Designing an antibody against a DUF6378 domain-containing protein

Target sequence: MEVKEILEQREQTHGTFEEQSSISQTLKHTLGKYSYKLTPQQREAMQMIMHKQARILAGDPNVKDHWVDIAGYATLVAKELKE

Starting antibody Fv, numbered sequentially along each chain: VH: QVQLVQSGAEVKKPGASVKVSCKASGYTFTMYSISWVRQAPGQGLEWMGVIISAYNKYYAQKLQGRVTMTTDTSTSTAYMELRSLRSDDTAVYYCARFDEGSMDVWGQGTTVTVSS VL: DIQMTQSPSSLSASVGDRVTITCRASEDILKALSWYQQKPGKAPKLLIYAADRLHTGVPSRFSGSGSGTDFTLTISSLQPEDFATYYCQQGDLDPTFGQGTKLEIK

Computed backbone of the complex, before any changes:
Amino acid sequence: MEVKEILEQREQTHGTFEEQSSISQTLKHTLGKYSYKLTPQQREAMQMIMHKQARILAGDPNVKDHWVDIAGYATLVAKELKE
Amino acid sequence: QVQLVQSGAEVKKPGASVKVSCKASGYTFTMYSISWVRQAPGQGLEWMGVIISAYNKYYAQKLQGRVTMTTDTSTSTAYMELRSLRSDDTAVYYCARFDEGSMDVWGQGTTVTVSS
Amino acid sequence: DIQMTQSPSSLSASVGDRVTITCRASEDILKALSWYQQKPGKAPKLLIYAADRLHTGVPSRFSGSGSGTDFTLTISSLQPEDFATYYCQQGDLDPTFGQGTKLEIK
Repeated sequence: MEVKEILEQREQTHGTFEEQSSISQTLKHTLGKYSYKLTPQQREAMQMIMHKQARILAGDPNVKDHWVDIAGYATLVAKELKE
Repeated sequence: QVQLVQSGAEVKKPGASVKVSCKASGYTFTMYSISWVRQAPGQGLEWMGVIISAYNKYYAQKLQGRVTMTTDTSTSTAYMELRSLRSDDTAVYYCARFDEGSMDVWGQGTTVTVSS
Repeated sequence: DIQMTQSPSSLSASVGDRVTITCRASEDILKALSWYQQKPGKAPKLLIYAADRLHTGVPSRFSGSGSGTDFTLTISSLQPEDFATYYCQQGDLDPTFGQGTKLEIK
């Protein structure tokens, strides 16, 4: 089944949705009160970075795009900051 | 619409266990945690714990060793089991959707009465 | 555990009054504070999160302020439906609730 094979290939590179969600929500929880120091843009970017970390940890850590995506979200925040 | 619906009232004897269910609907269940809060008659709210995933749970220190929180993602249902019940466990037990330190949606409550 | 102390424990007020309830944390919680309203026989309802942000659907007569250890819930003009018990809750790693403030008519 072609769809089943596609889903299995995604699972190999990204991990299962349940495992990704578990890792991502655990990371988000550990911020505790410090999540309230972030602007909305910073909060969104940090949550997306944690999502990519979850995919790396739940799946294949050698998937280049996950690491590229982390750099991308960090850069979006850095562009709006002043030196 | 976001909803949490809990199982019905329970009457238990000291030493027994109770397991309360909390079925979620109207949102992606795995994107939020479930917290449990109880309220003894005439008393305030007492946080019991939060389940983030099958592998990450935080329980109130007072209840460590007596409480187990689980989820079934296939049915979008959370469970709280309290063992070795005592009369001072008589309370209304609530589940609540937990996100970034607050509880924005609550179940209707489950009354648990522990009596001899 | 972070202890949350509400003040007062109860108060009486009339429709139209301005009411202030305070909450003090035993240690710095930044803005990690929520306020809840509970009526007898009902589940609590979220009013305020992040110390000063109004939850969706909550009337604008409710407001929150504070950061660090001292927080305030204000109701600018009491309505009959506002008579309830109010709880603060710190939202760090292991949440805890204040003991509650009962707001009564008259």

Every structure here is computed, and every statement about binding is inferred from those models rather than measured.

1. Q: Heavy Thr30 grazes target Phe17, Ser21 and Gln25, while light Ile29 and Gly91 brush target Lys33 and Gly32. What happens with aspartate in place of Thr30, serine in place of Ile29 and proline in place of Gly91? A: Predicted affinity falls, and the starting design remains the baseline. The variant has no reliable pose. These faint contacts explain little, though proline may distort its loop.

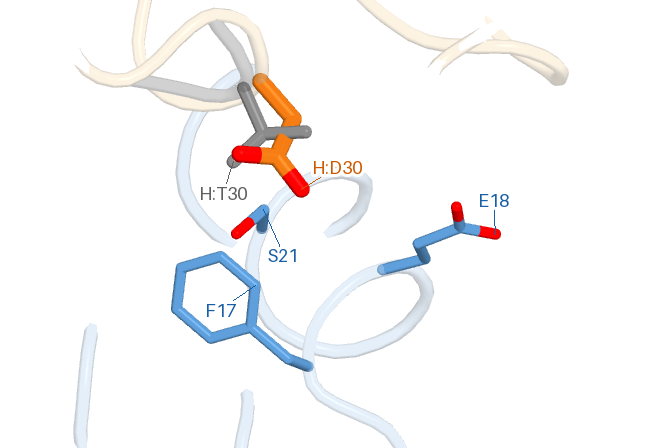
Aspartate in place of heavy Thr30, overlaid on the baseline pose near target Phe17, Glu18 and Ser21, with old side chains gray, new ones orange and target residues blue. In every panel, a dashed line is a polar contact in that particular model; a bond that most other predictions lack is treated as absent in the text.

2. Q: Heavy Ser53 hydrogen-bonds to target Ser22, and light Leu93 rests against target His29, Thr30 and Gly32. What about glutamate in place of each, plus aspartate in place of light Gly91? A: Predicted affinity decreases, so the baseline stays. No dependable pose emerges; three added charges may be costly against these largely uncharged partners.

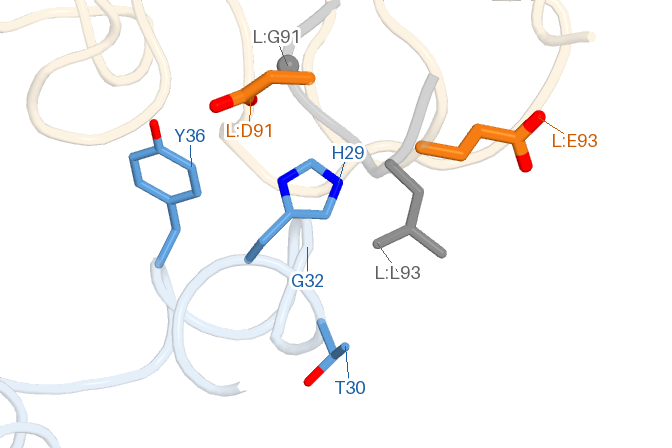
Light Glu93 and Asp91, overlaid near target His29, Thr30, Gly32 and Tyr36.

3. Q: At sites we have met, suppose we put glycine in place of heavy Thr30 and Ser53, and tyrosine in place of light Leu93? A: The swaps are dropped as predicted affinity falls. With the pose uncertain, we cannot separate loop flexibility from tyrosine's bulk.

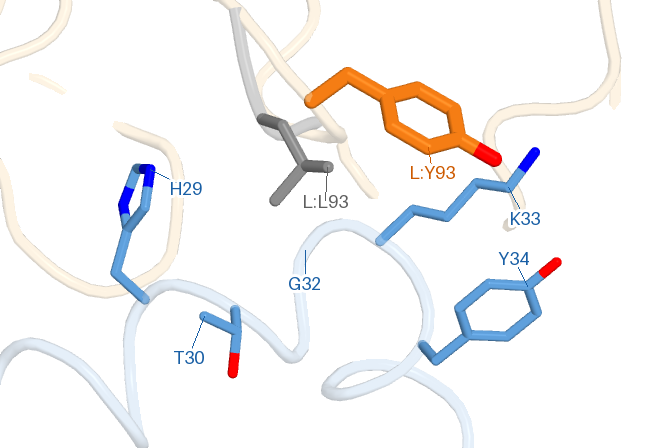
Light Tyr93, overlaid near target His29, Thr30 and Gly32 through Tyr34.

4. Q: Heavy Asn56 hydrogen-bonds to target Thr26, and the backbone of light Asp28 to target Lys33. How do leucine in place of Asn56 and asparagine in place of Asp28 fare? A: Predicted affinity decreases, and neither is kept. The pose is unresolved, but leucine cannot make asparagine's side-chain bond, which may matter.

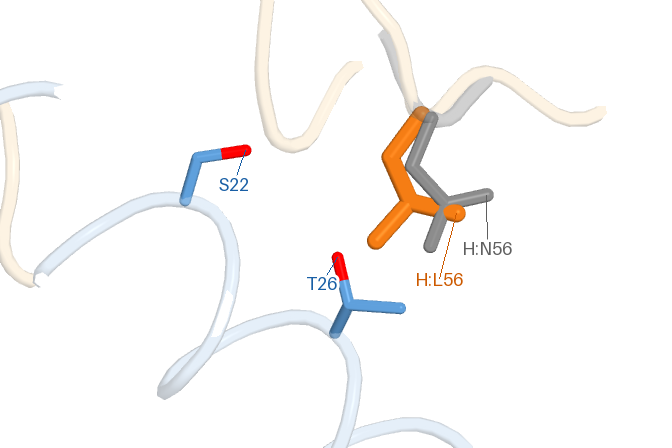
Heavy Leu56, overlaid near target Ser22 and Thr26.

5. Q: Heavy Gly101 skims target Tyr36, and light Asp92 lies against target Lys33, bonding to its backbone. What follows from methionine in place of heavy Asn56, tyrosine in place of Gly101 and leucine in place of Asp92? A: The baseline holds, since predicted affinity falls. No trustworthy pose results, perhaps because two hydrogen-bonding side chains become hydrophobic.

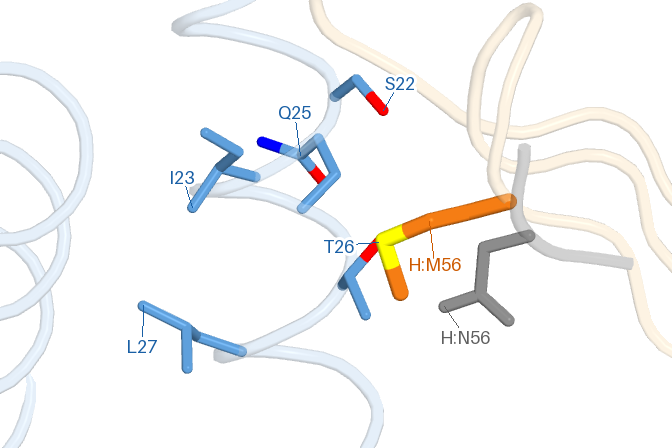
Heavy Met56, overlaid near target Ser22, Gln25 and Thr26.

6. Q: Light Ala50 touches target Tyr36. What if we use methionine in place of Ala50, asparagine in place of light Gly91 and tyrosine in place of light Asp92? A: Predicted affinity decreases, and the variant is set aside. Its placement is uncertain; three larger side chains could crowd the interface.

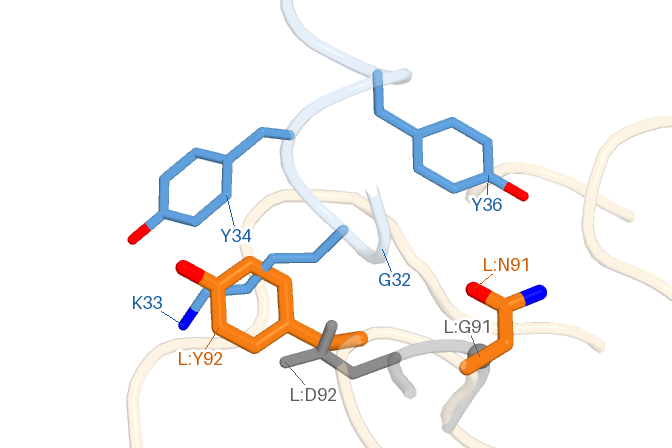
Light Tyr92 and Asn91, overlaid near target Gly32, Lys33, Tyr34 and Tyr36.

7. Q: Heavy Ile52 meets target Gln25 and His29, and light Ala32 meets target Lys33 and Tyr36. What comes of glycine in place of Ile52, tyrosine in place of Ala32 and serine in place of light Asp92? A: Predicted affinity falls, leaving the baseline unchanged. There is no firm pose, but glycine plausibly leaves a gap while tyrosine overfills a small space.

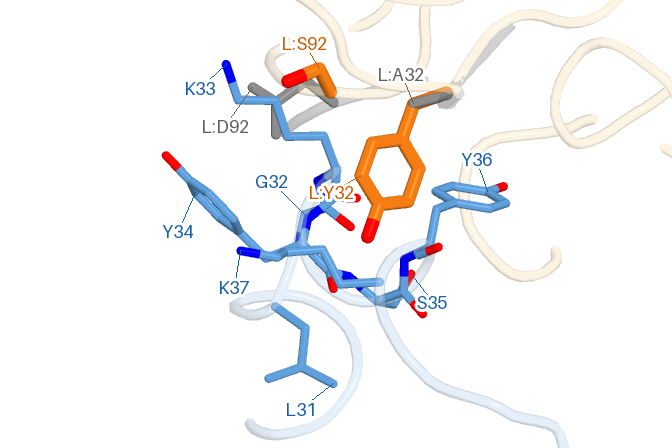
Light Tyr32 and Ser92, overlaid near target Leu31 through Lys37.

8. Q: Heavy Phe98 just reaches target His29. How about proline in place of Phe98, threonine in place of heavy Ser53 and serine in place of light Leu93? A: None is retained, as predicted affinity decreases. The pose is unreliable; shrinking two side chains beside target His29 may weaken packing there.

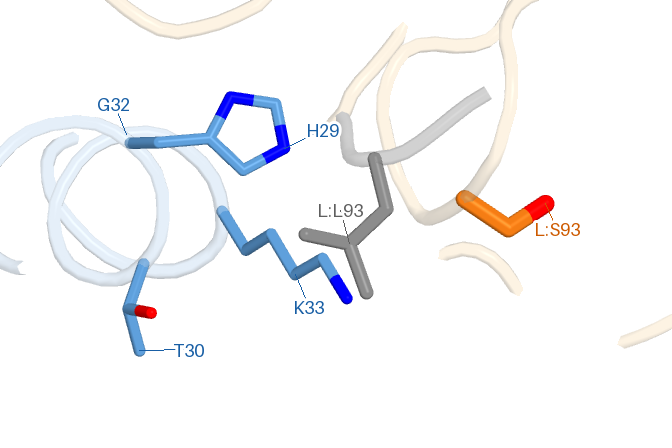
Light Ser93 near target His29, Thr30, Gly32 and Lys33.

9. Q: Light Ile29 only brushes target Lys33. What happens with leucine in place of it, serine in place of heavy Thr30 and glutamate in place of light Leu93? A: Predicted affinity falls, and the baseline stands. No pose can be trusted. Two swaps are conservative, so suspicion rests on losing leucine's packing at light 93.

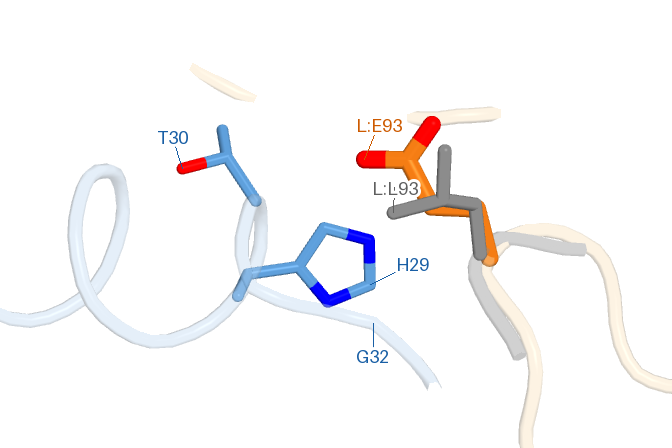
Light Glu93, overlaid near target His29, Thr30 and Gly32.

10. Q: Heavy Glu100 forms salt bridges with target Lys28 and Arg43 and hydrogen bonds with target Tyr36 and Gln47; heavy Ser102 has no steady partner. What about tryptophan in place of Glu100 and glutamate in place of Ser102? A: Predicted affinity rises, and this becomes the baseline. Trp100 nestles against target Lys28, Leu31, Ser35, Leu38 and Arg43, while Glu102 takes over the Arg43 salt bridge. Some light-chain packing is lost. The pair probably works by covering hydrophobic surface, including the stems of lysine and arginine, while preserving a charge pairing.

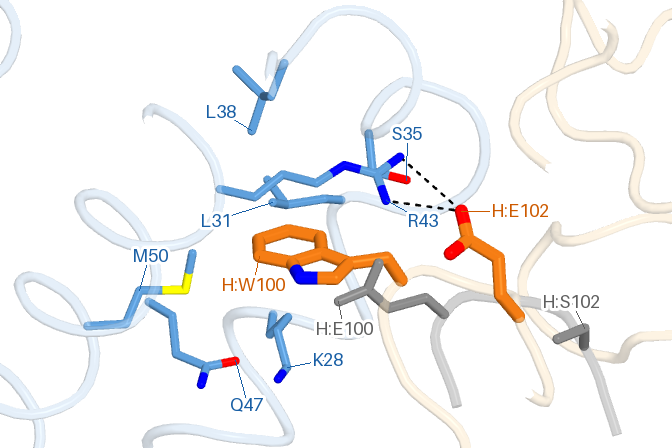
Heavy Trp100 and Glu102 near target Lys28, Leu31, Ser35, Leu38 and Arg43.

11. Q: Heavy Ile52 still contacts target Gln25 and His29, and light Asp92 target Lys33. What do asparagine in place of Ile52 and tryptophan in place of Asp92 bring? A: Predicted affinity falls sharply, so both are discarded. No credible pose remains. Tryptophan may suit the lysine's surroundings poorly, though the swaps are not separated.

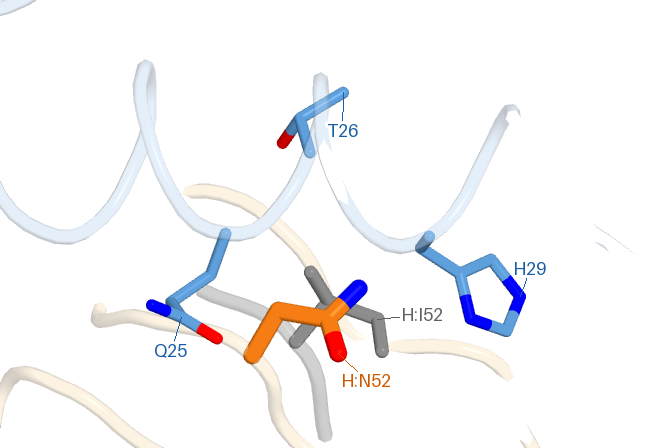
Heavy Asn52, overlaid near target Gln25, Thr26 and His29.

12. Q: Heavy Thr30 now touches target Ser21 and bonds through its backbone to Gln25, and heavy Ser53 still bonds to target Ser22. What if we combine glycine in place of both with asparagine in place of heavy Ile52? A: Predicted affinity increases, and all three carry forward. Asn52 hydrogen-bonds to target Thr26 and His29, both glycine backbones bond to target Gln25, and heavy Ala54 and Tyr55 engage target Ser22 and Glu19. Smaller residues may let the loops settle against this polar helix. Each swap appeared earlier in a losing variant, so context matters, and Trp92 becomes the likelier culprit in variant 11.

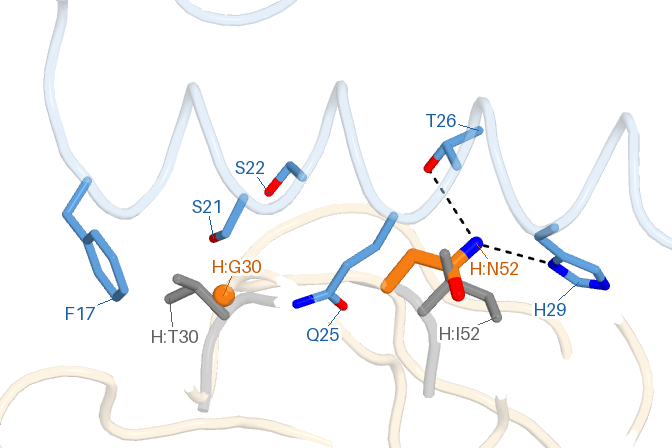
Heavy Asn52 and Gly30 near target Ser21, Ser22, Gln25, Thr26 and His29.

13. Q: Heavy Gly30 bonds to target Gln25, heavy Asn52 to target Thr26 and His29, and heavy Phe98 leans on His29. How do phenylalanine in place of Gly30, isoleucine in place of Asn52 and tyrosine in place of Phe98 compare? A: Predicted affinity decreases; variant 12 remains the baseline. Phe30 gains packing against target Phe17, Ser21 and His51, and Tyr98 keeps the His29 contact. But Asn52's hydrogen bonds vanish, along with several nearby, probably outweighing the added packing.

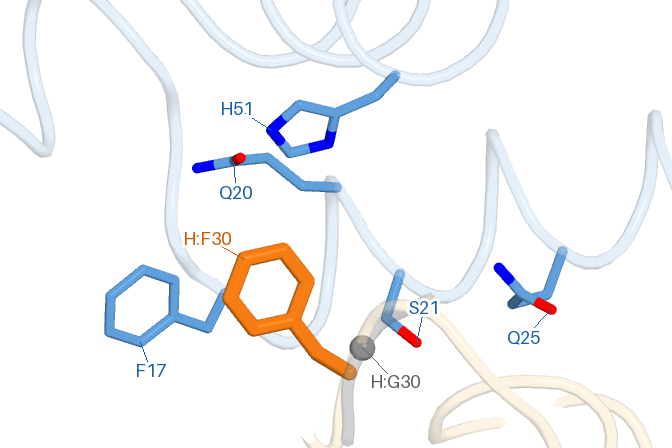
Heavy Phe30 near target Phe17, Ser21, Gln25 and His51.

14. Q: Heavy Lys57, heavy Gly101 and light Pro95 make no steady target contact. What does threonine in place of each do? A: We have a new baseline, as predicted affinity rises. Only Thr101 touches the target, at Gly32, where it may fill a small gap. Hydrogen bonds shift: heavy Met31 and Ala54 gain some, while heavy Tyr32, Asn52 and Gly53 lose some. The contacts do not settle which swap helps.

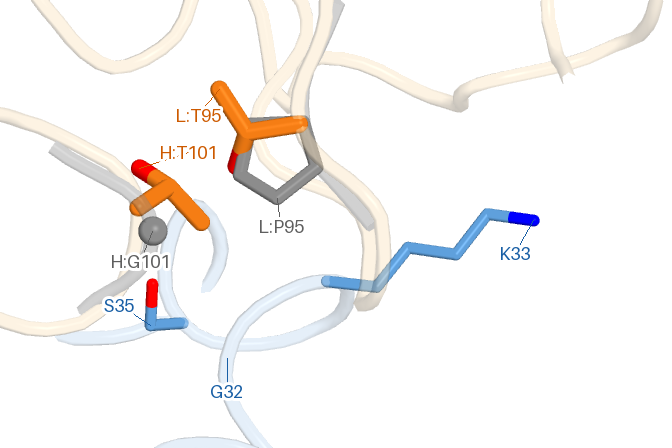
Heavy Thr101 and light Thr95, with target Gly32, Lys33 and Ser35.

15. Q: Heavy Tyr58 rests on target His29, heavy Asp99 forms a salt bridge with target Lys28, and heavy Thr101 covers target Gly32. What about serine in place of Tyr58 and Thr101, and proline in place of Asp99? A: Predicted affinity falls steeply, and the baseline is retained. All three replacements only graze the target. Losing a salt bridge and two packing contacts together is the likely cause.

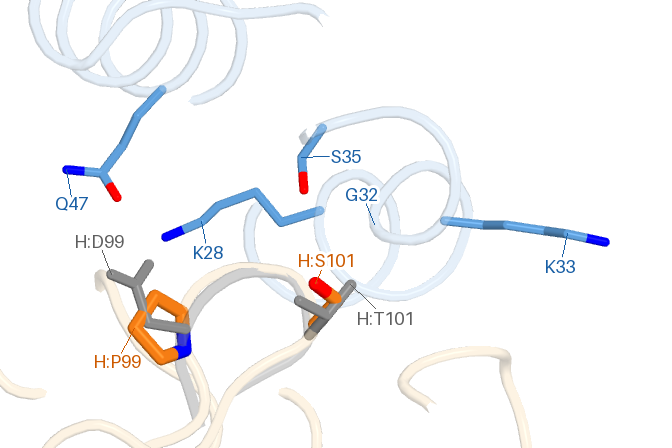
Heavy Ser101 and Pro99 near target Lys28, Gly32, Lys33, Ser35 and Gln47.

Variant 14 is the best overall, with predicted affinity far above the start and a moderately confident modelled interface.

Final sequence: VH: QVQLVQSGAEVKKPGASVKVSCKASGYTFGMYSISWVRQAPGQGLEWMGVINGAYNTYYAQKLQGRVTMTTDTSTSTAYMELRSLRSDDTAVYYCARFDWTEMDVWGQGTTVTVSS VL: DIQMTQSPSSLSASVGDRVTITCRASEDILKALSWYQQKPGKAPKLLIYAADRLHTGVPSRFSGSGSGTDFTLTISSLQPEDFATYYCQQGDLDTTFGQGTKLEIK

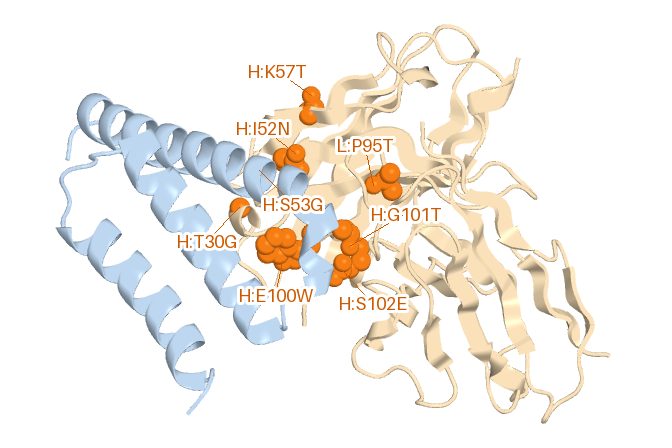
The final complex, target pale blue and binder pale orange, with side chains that differ from the start as orange spheres.

What does this target want? The predictions favor a large aromatic at heavy 100, lying against target Lys28, Ser35, Arg43, Met46 and Met50, flanked by acids: heavy Asp99 for Lys28 and heavy Glu102 for Arg43. Along target Ser21 to His29, they favor glycine at heavy 30 and 53 and hydrogen-bonding asparagine at heavy 52 and 56. Heavy Tyr58, heavy Phe98 and light Leu93 supply packing around target His29, heavy Thr101 covers target Gly32, and light Asp92 pairs with target Lys33.

The predictions disfavor variants that replace light Gly91, Asp92 or Leu93, make heavy 56 hydrophobic, or strip away the Lys28 salt bridge along with neighboring packing. Because every variant combines swaps, these preferences are firmer for the combinations than for any single residue.